A phenylalanine on a loop, flanked by an aspartate and a proline, marked the binding site on the target, a DUF6265 domain-containing protein from Janthinobacterium. The binder was a 69-residue minibinder with three helices. All structures and outcomes here were computed by a prediction model, not measured, and real binding may differ.

Target sequence: MTLLANTFLAALLGLAATAAQAADKAQPAPATAPATAPATAPATVDKLAWLAGCWHVDGAEPGSGEQWSTAAGGTILGTSRTVKGGKTTAFEFVQIRITEPGQLAYIVQPSGKPPVVFNLLRQDQPNEFIFANLDNDFPSRIIYRHDSERILHASISGTLKGKLSTIDFPMTRARCDTTSSERSR

Starting binder: LKNITRGVPPERMADAIPDPEEAVEFVEALMEEAGPDNPLMPTLRPVLADARRDLERARRRDRGEDPDR

A model of the two together, with the target as the first chain:
């Protein structure tokens, strides 16, 4: 038995508010650039709150992707999984947290292996997070770029054979109870 | 090949790469950096063969429609 009920509810508009004239006691707060960044500006996980939820790797088998917790205890927890040929062939556990004053870190722990630490670099773009480990030949960078609420472009890069190499993992937000990318509300 | 894939086996990394051209390029670069006497070569050779088969399958799907060449 199939029940199809598509109901579009158009939001009814409220009436336009009366335009108020500016009062002469207004206290403007100009949106100028910050004069200086604090030497120990709080490096919190809050700038990565958008990461929470599940992400499917575009073009990969169902189940390939990442799952991320909301922040708690100053930490975001995550997993990555690769599915190939119908089997999980790789997985990693990740922590994102403060490790030293002012230092946000991406700490990846492959199954049964010691953790590897990638430290956040200064950002040039507010939607791009570059975690680096200069003691690592490849990858030496893990990059998370938040293109929209539904689009994450992750990549890894480093030097192989004296050349900069980049490997891309474009991802779409998915429901955590599914194996494919689906729009979330 | 001292600090490559720190703690992640190379075959796990190659399996994760969704673009088949990038997967082949990664494994080829890794094998060239390692050199013929590296103990990883017996592991890397079948990984490269698998990646090349994936690329061939992708190219067959694109045969006849190749605006990027």

That phenylalanine, the target's Phe138, made a backbone hydrogen bond with binder Thr5 and touched binder Met13 and Phe26. Each round made substitutions in the reference, meaning the best binder so far.

## Round 1: positions 6 and 8

The variant with glycine in place of Arg6 and phenylalanine in place of Val8 behaved as an improved binder in the prediction and became the reference. In the binder's opening loop, Arg6 had rested on target Val116, whereas Gly6 bonded to the backbone of target Phe138. Position 8 moved from the target's Glu92 and Pro110 to its Pro139, Ile142 and Ile156, a nonpolar patch suited to an aromatic ring. The binder shifted, giving up contacts from its Asp15 and Ala16. Either substitution could explain the gain.

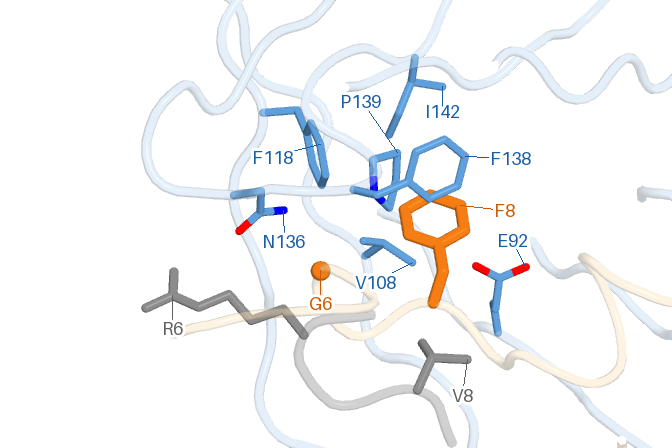
Phenylalanine in place of Val8 and glycine in place of Arg6, with old side chains gray, new ones orange, and target residues including Phe138, Pro139 and Ile142 blue. Here and below, any dashes link polar atoms that lie close in one sampled model; the description keeps to bonds found in a majority of the models.

## Round 2: positions 1, 11, 12 and 54

After receiving serine in place of Leu1, leucine in place of Glu11, isoleucine in place of Arg12 and glycine in place of Asp54, the binder showed a loss in predicted affinity. Arg12 had formed salt bridges with target Glu66 and Glu92, and Asp54 with target Lys84. All disappeared as the binder repositioned. Their loss probably outweighed the new bonds, including a bridge from binder Asp15 to the same lysine.

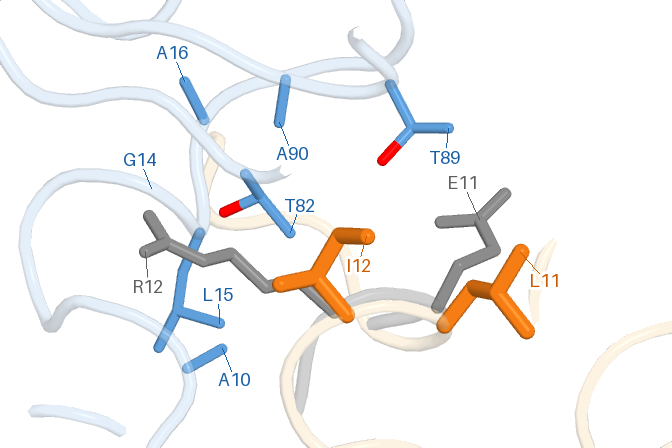
Isoleucine in place of Arg12 and leucine in place of Glu11, with the old binder laid onto the new pose near target Thr82, Thr89 and Ala90.

## Round 3: positions 1 and 3

Carrying glycine in place of Leu1 and threonine in place of Asn3, the modelled complex appeared more stable than the reference, and both were kept. Position 1 still only grazed target Asp137. Position 3 stayed against target Asn136 but exchanged its hydrogen bond there for a backbone pairing with Asp137, which may have secured the two loops together.

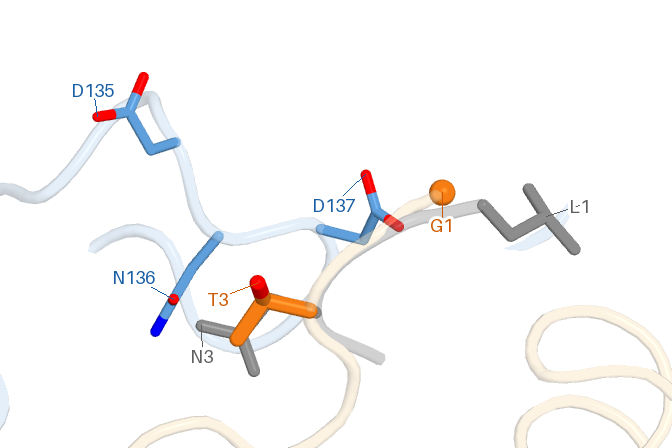
Threonine in place of Asn3 and glycine in place of Leu1, beside target Asp135, Asn136 and Asp137.

## Round 4: positions 32 and 54

Predicted binding by the variant with alanine in place of Glu32 and lysine in place of Asp54 trailed far behind that of the reference. The two acids had paired with the target's Lys161 and Lys84, respectively. No reliable arrangement emerged for the variant, but removing one negative charge and reversing the other plausibly suited those lysines poorly.

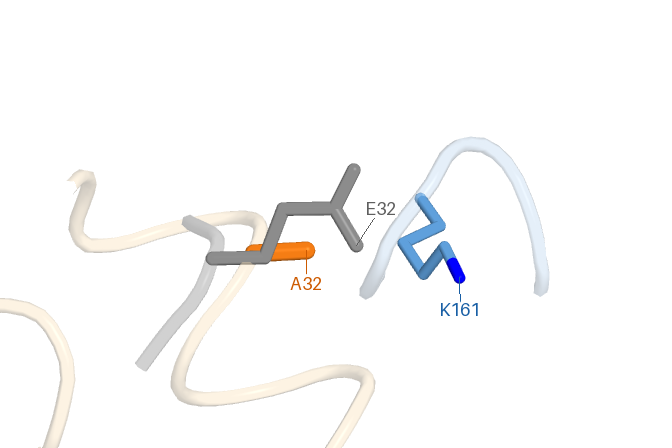
Alanine in place of Glu32, with target Lys161.

## Round 5: position 38

With aspartate in place of Asn38, engagement with the target was predicted to intensify, and this variant became the reference. Neither side chain kept a lasting contact with the target. Binder Thr3 gained a backbone hydrogen bond with target Asp135, but the contacts did not explain how the substitution helped.

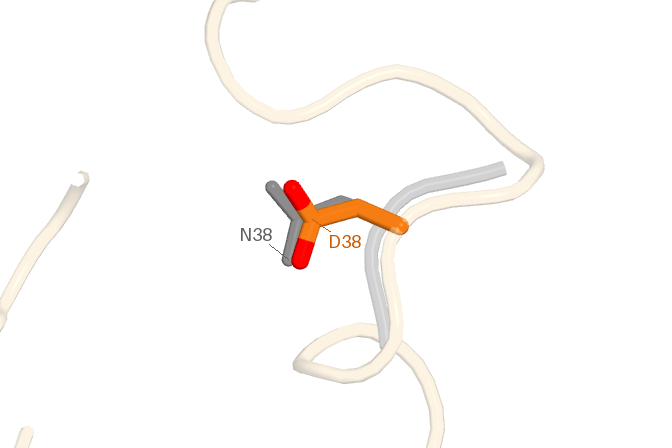
Aspartate in place of Asn38, with no target residue close enough to draw.

## Round 6: positions 8 and 29

The variant with tryptophan in place of Phe8 and glycine in place of Ala29 behaved as a severely compromised binder in the model. Tryptophan retained the contacts with target Pro139, Ile156 and Phe169 and added Ile142. Glycine lost alanine's hold on target Leu160 and Lys161, and binder Gly6 lost its bond to target Asn136. The larger ring may have strained the loop, or glycine may have loosened the second helix.

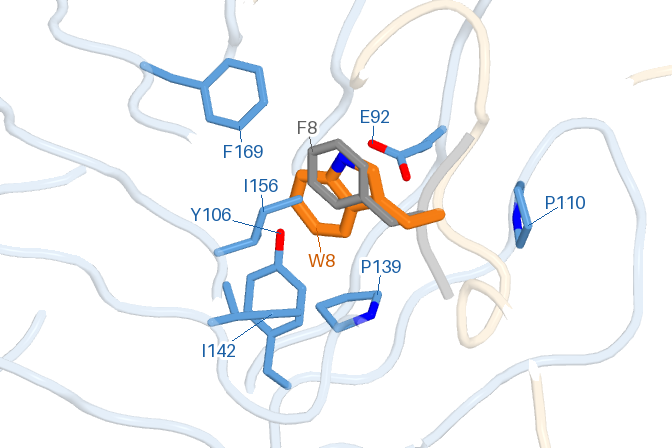
Tryptophan in place of Phe8, among target Pro139, Ile142, Ile156 and Phe169.

## Round 7: positions 7 and 11

After taking arginine in place of Gly7 and valine in place of Glu11, the binder showed a large loss in computed affinity. Gly7 had skimmed the target's Glu92, Val108, Pro110, Val116 and Phe118, while Glu11 had leaned on target Thr89. The variant could not be placed with confidence, so crowding by arginine was only a possible cause.

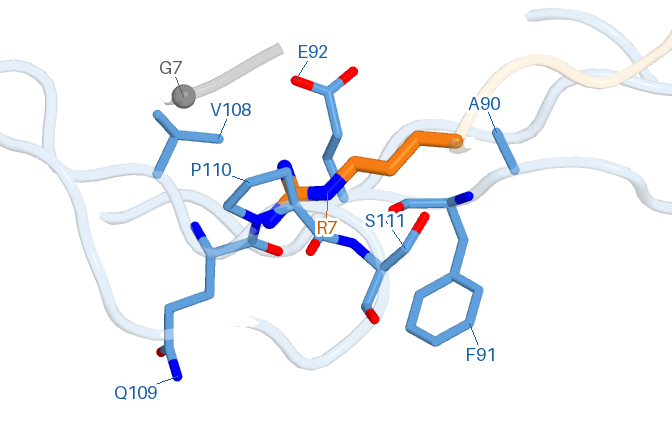
Arginine in place of Gly7, with the variant laid onto the earlier pose near target Glu92, Val108 and Pro110.

## Round 8: positions 8 and 9

Carrying isoleucine in place of Phe8 and serine in place of Pro9, the predicted complex appeared about as stable as the reference, which was retained. Ile8 met target Val108 and Pro139. Pro9 had lain against target Ala90, Glu92 and Pro110, whereas serine hydrogen-bonded to that glutamate. These bonds may have offset the loss of binder Thr3's backbone pairing.

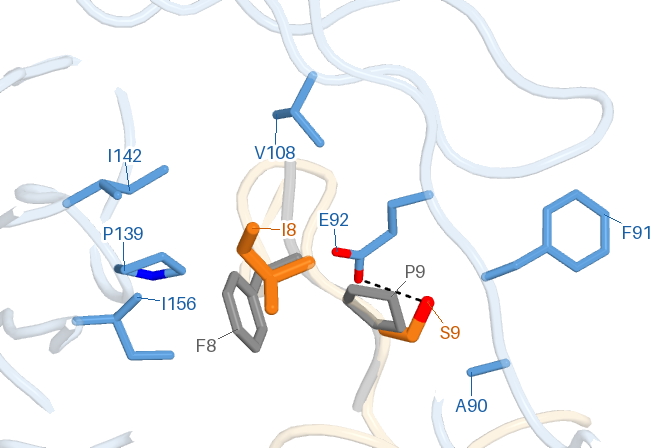
Isoleucine in place of Phe8 and serine in place of Pro9, with target Glu92, Val108 and Pro139.

## Round 9: positions 2 and 33

With glutamine in place of Lys2 and arginine in place of Glu33, modelled binding trailed that of the reference. Glu33 had sat near the like charge of target Asp137, and arginine turned this into a salt bridge. However, it gave up contact with target Leu160 and a bond to the backbone of target Lys161. Gln2 lost most of lysine's contact with the target's Asp135 to Asp137 stretch, and binder Phe8 left target Ile156 and Phe169. The new charge pair apparently could not compensate.

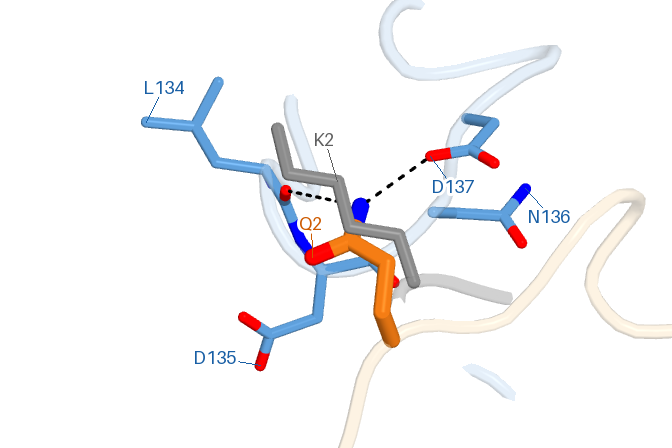
Glutamine in place of Lys2, beside target Asp135, Asn136 and Asp137.

## Round 10: positions 8 and 17

With serine in place of Phe8 and leucine in place of Ile17, engagement was predicted to fade sharply. Phe8 had occupied the nonpolar patch around target Pro139, and Ile17 had touched target Ile167. The model found no dependable placement for the variant. Small, polar serine seemed a poor match for that patch, though leucine may have contributed.

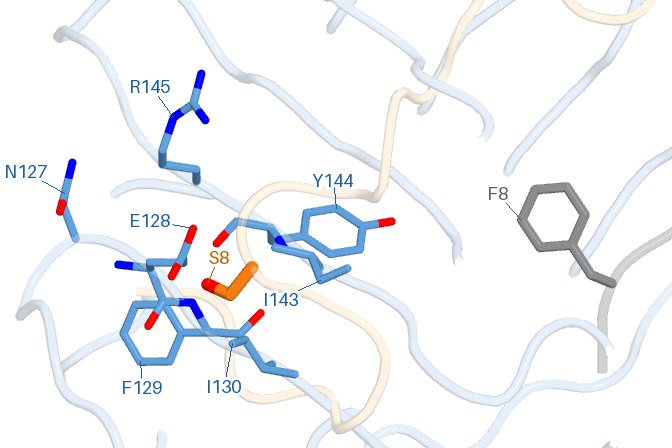
Serine in place of Phe8, with the variant laid onto the earlier pose and target Phe129, Ile130 and Tyr144 among the residues drawn.

## Round 11: positions 10, 15, 40 and 58

The variant with isoleucine in place of Pro10, alanine in place of both Asp15 and Leu40, and glutamine in place of Ala58 behaved as an improved binder in the prediction. All were carried forward. Positions 10 and 58 had no persistent target contact, position 15 eased away from target Thr82, and position 40 lost a faint touch on target Lys113. The backbone bond with target Phe138 passed from binder Thr5 to Ile4, suggesting an indirect benefit that could not be assigned to any one substitution.

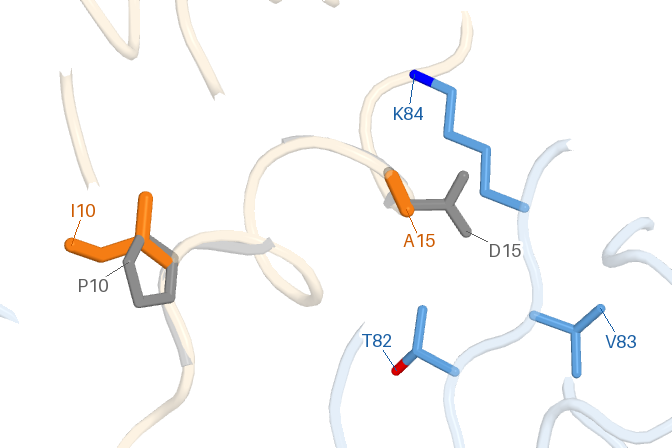
Alanine in place of Asp15 and isoleucine in place of Pro10, with target Thr82, Val83 and Lys84.

## Round 12: position 8

After receiving isoleucine in place of Phe8 alone, the binder showed rough parity in predicted affinity, and the reference kept phenylalanine. Isoleucine preserved the contacts with target Pro139 and Ile156 and reached Ile142 instead of Phe169. The patch therefore seemed to accept a branched hydrophobic side chain as well as an aromatic one.

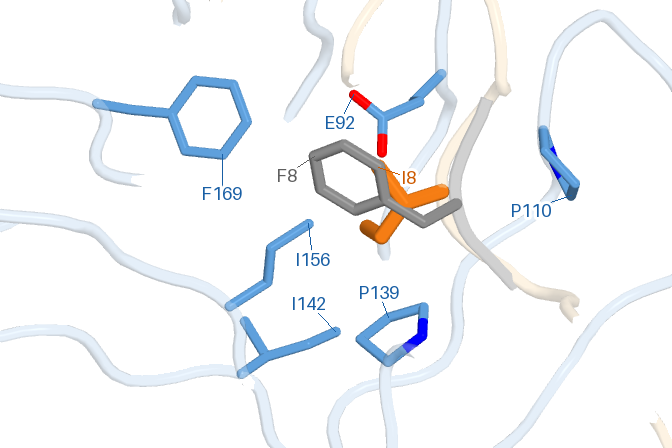
Isoleucine in place of Phe8, among target Pro139, Ile142, Ile156 and Phe169.

## Round 13: positions 2 and 6

Carrying tryptophan in place of Lys2 and leucine in place of Gly6, the computed complex appeared less stable than the reference. Position 2 made only glancing contact before and after. Leu6 brushed target Pro110 but lacked glycine's backbone bond to target Asn136, and binder Ile4 lost its bond with target Phe138. Glycine may have allowed a loop shape that leucine disfavored, although its effect was not isolated.

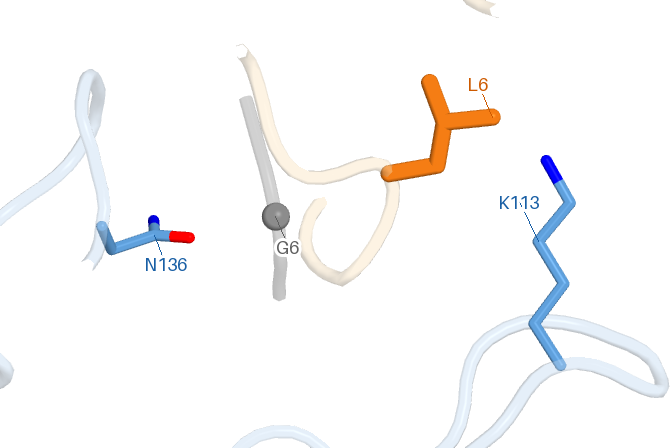
Leucine in place of Gly6, with target Lys113 and Asn136.

## Round 14: positions 13 and 26

With arginine in place of Met13 and lysine in place of Phe26, predicted binding fell far short of the reference. Together, the original side chains had covered the target's Phe138, Ile156, Leu160 and Ile167. In a shifted complex, Arg13 paired with target Glu92, while Lys26 touched target Ile167 and bonded to the backbone of neighboring Thr166. These polar contacts were probably a poor exchange for burying a hydrophobic surface.

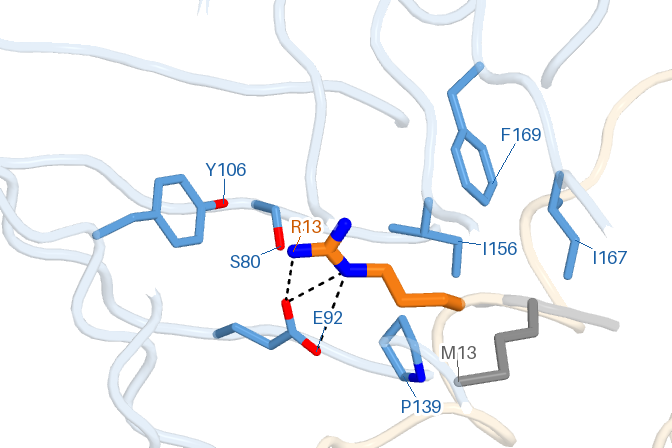
Arginine in place of Met13, with target Glu92, Ile156 and Ile167.

## Round 15: positions 8 and 9

With leucine in place of Phe8 and isoleucine in place of Pro9, engagement was expected to fade greatly. Leu8 lay outside the nonpolar patch, against the target's Ala90 to Glu92 stretch, Pro110 and Ser111, and Ile9 kept only target Pro110. The binder moved, and its Ile4 and Gly6 lost their backbone bonds. Hydrophobicity alone seemed insufficient, with side-chain shape or the missing proline possibly responsible.

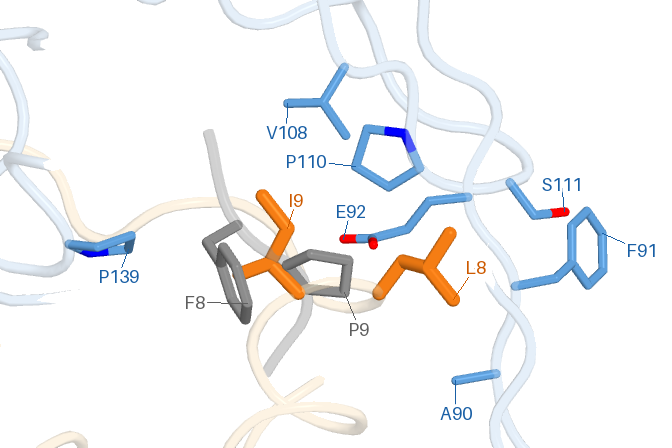
Leucine in place of Phe8 and isoleucine in place of Pro9, with the old binder laid onto the new pose near target Ala90, Glu92 and Pro110.

## Round 16: positions 5 and 16

The variant with isoleucine in place of Thr5 and glycine in place of Ala16 behaved as an improved binder in the model and became the reference. Position 5 still only grazed target Phe138. Ala16 had rested on target Phe169, whereas glycine lightly skimmed it and the adjacent Ile167 and Asp168. Binder Gly6 regained its backbone bond with target Phe138, so the benefit may have come from a better-seated loop.

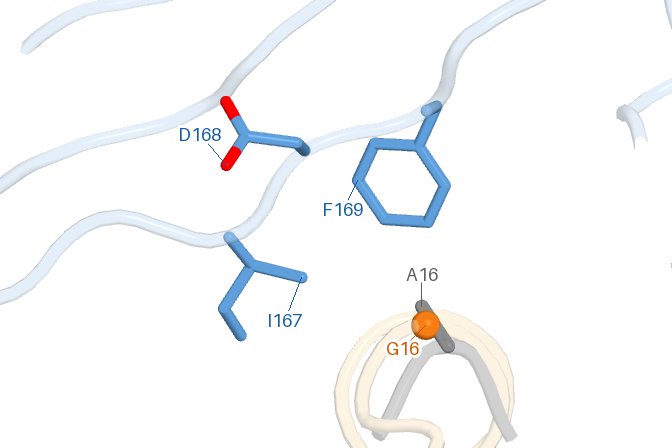
Glycine in place of Ala16, beside target Ile167, Asp168 and Phe169.

## Round 17: position 54

After taking leucine in place of Asp54, the binder showed a loss in predicted affinity, and the reference stood. Leucine merely brushed target Lys84, where aspartate had formed a salt bridge, and binder Asp50 also lost its bridge to that lysine. This lone substitution supported a preference for negative charge here, consistent with the variants that carried glycine or lysine.

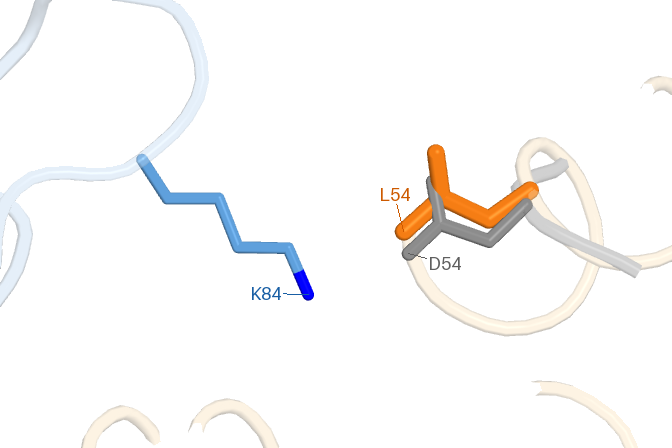
Leucine in place of Asp54, beside target Lys84.

## The resulting design and what the target favored

The best design came from round 16 and was predicted to bind far better than the start. It combined the substitutions of rounds 1, 3, 5, 11 and 16.

Final binder: GKTIIGGFPIERMAAGIPDPEEAVEFVEALMEEAGPDDPAMPTLRPVLADARRDLERQRRRDRGEDPDR

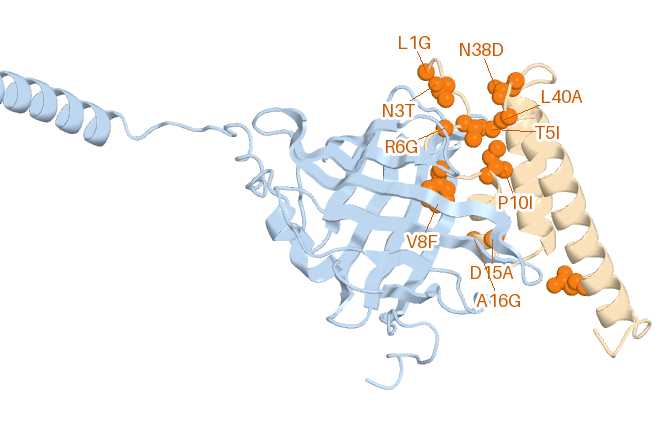
The whole final complex, with the target pale blue, the binder pale orange and side chains that differ from the start as orange spheres.

The predictions favored a binder loop whose backbone, at Thr3, Ile4 and Gly6, bonded along the target's Asp135 to Phe138 segment. They favored phenylalanine or isoleucine at binder position 8, against target Pro139 and Ile156, and nonpolar side chains at binder positions 13, 17, 26 and 29, over target Phe138, Leu160 and Ile167. Around this core, the preferred binder supplied Arg12 for target Glu66 and Glu92, Glu32 for target Lys161, and Asp50 and Asp54 for target Lys84.

The clearest thing to avoid was losing the acid at binder position 54. With less certainty, because the substitutions came in groups, the predictions also disfavored bulky residues at binder positions 6 and 7, serine, leucine or tryptophan at 8, and charges at 13 and 26. New salt bridges did not rescue variants that had lost hydrophobic packing.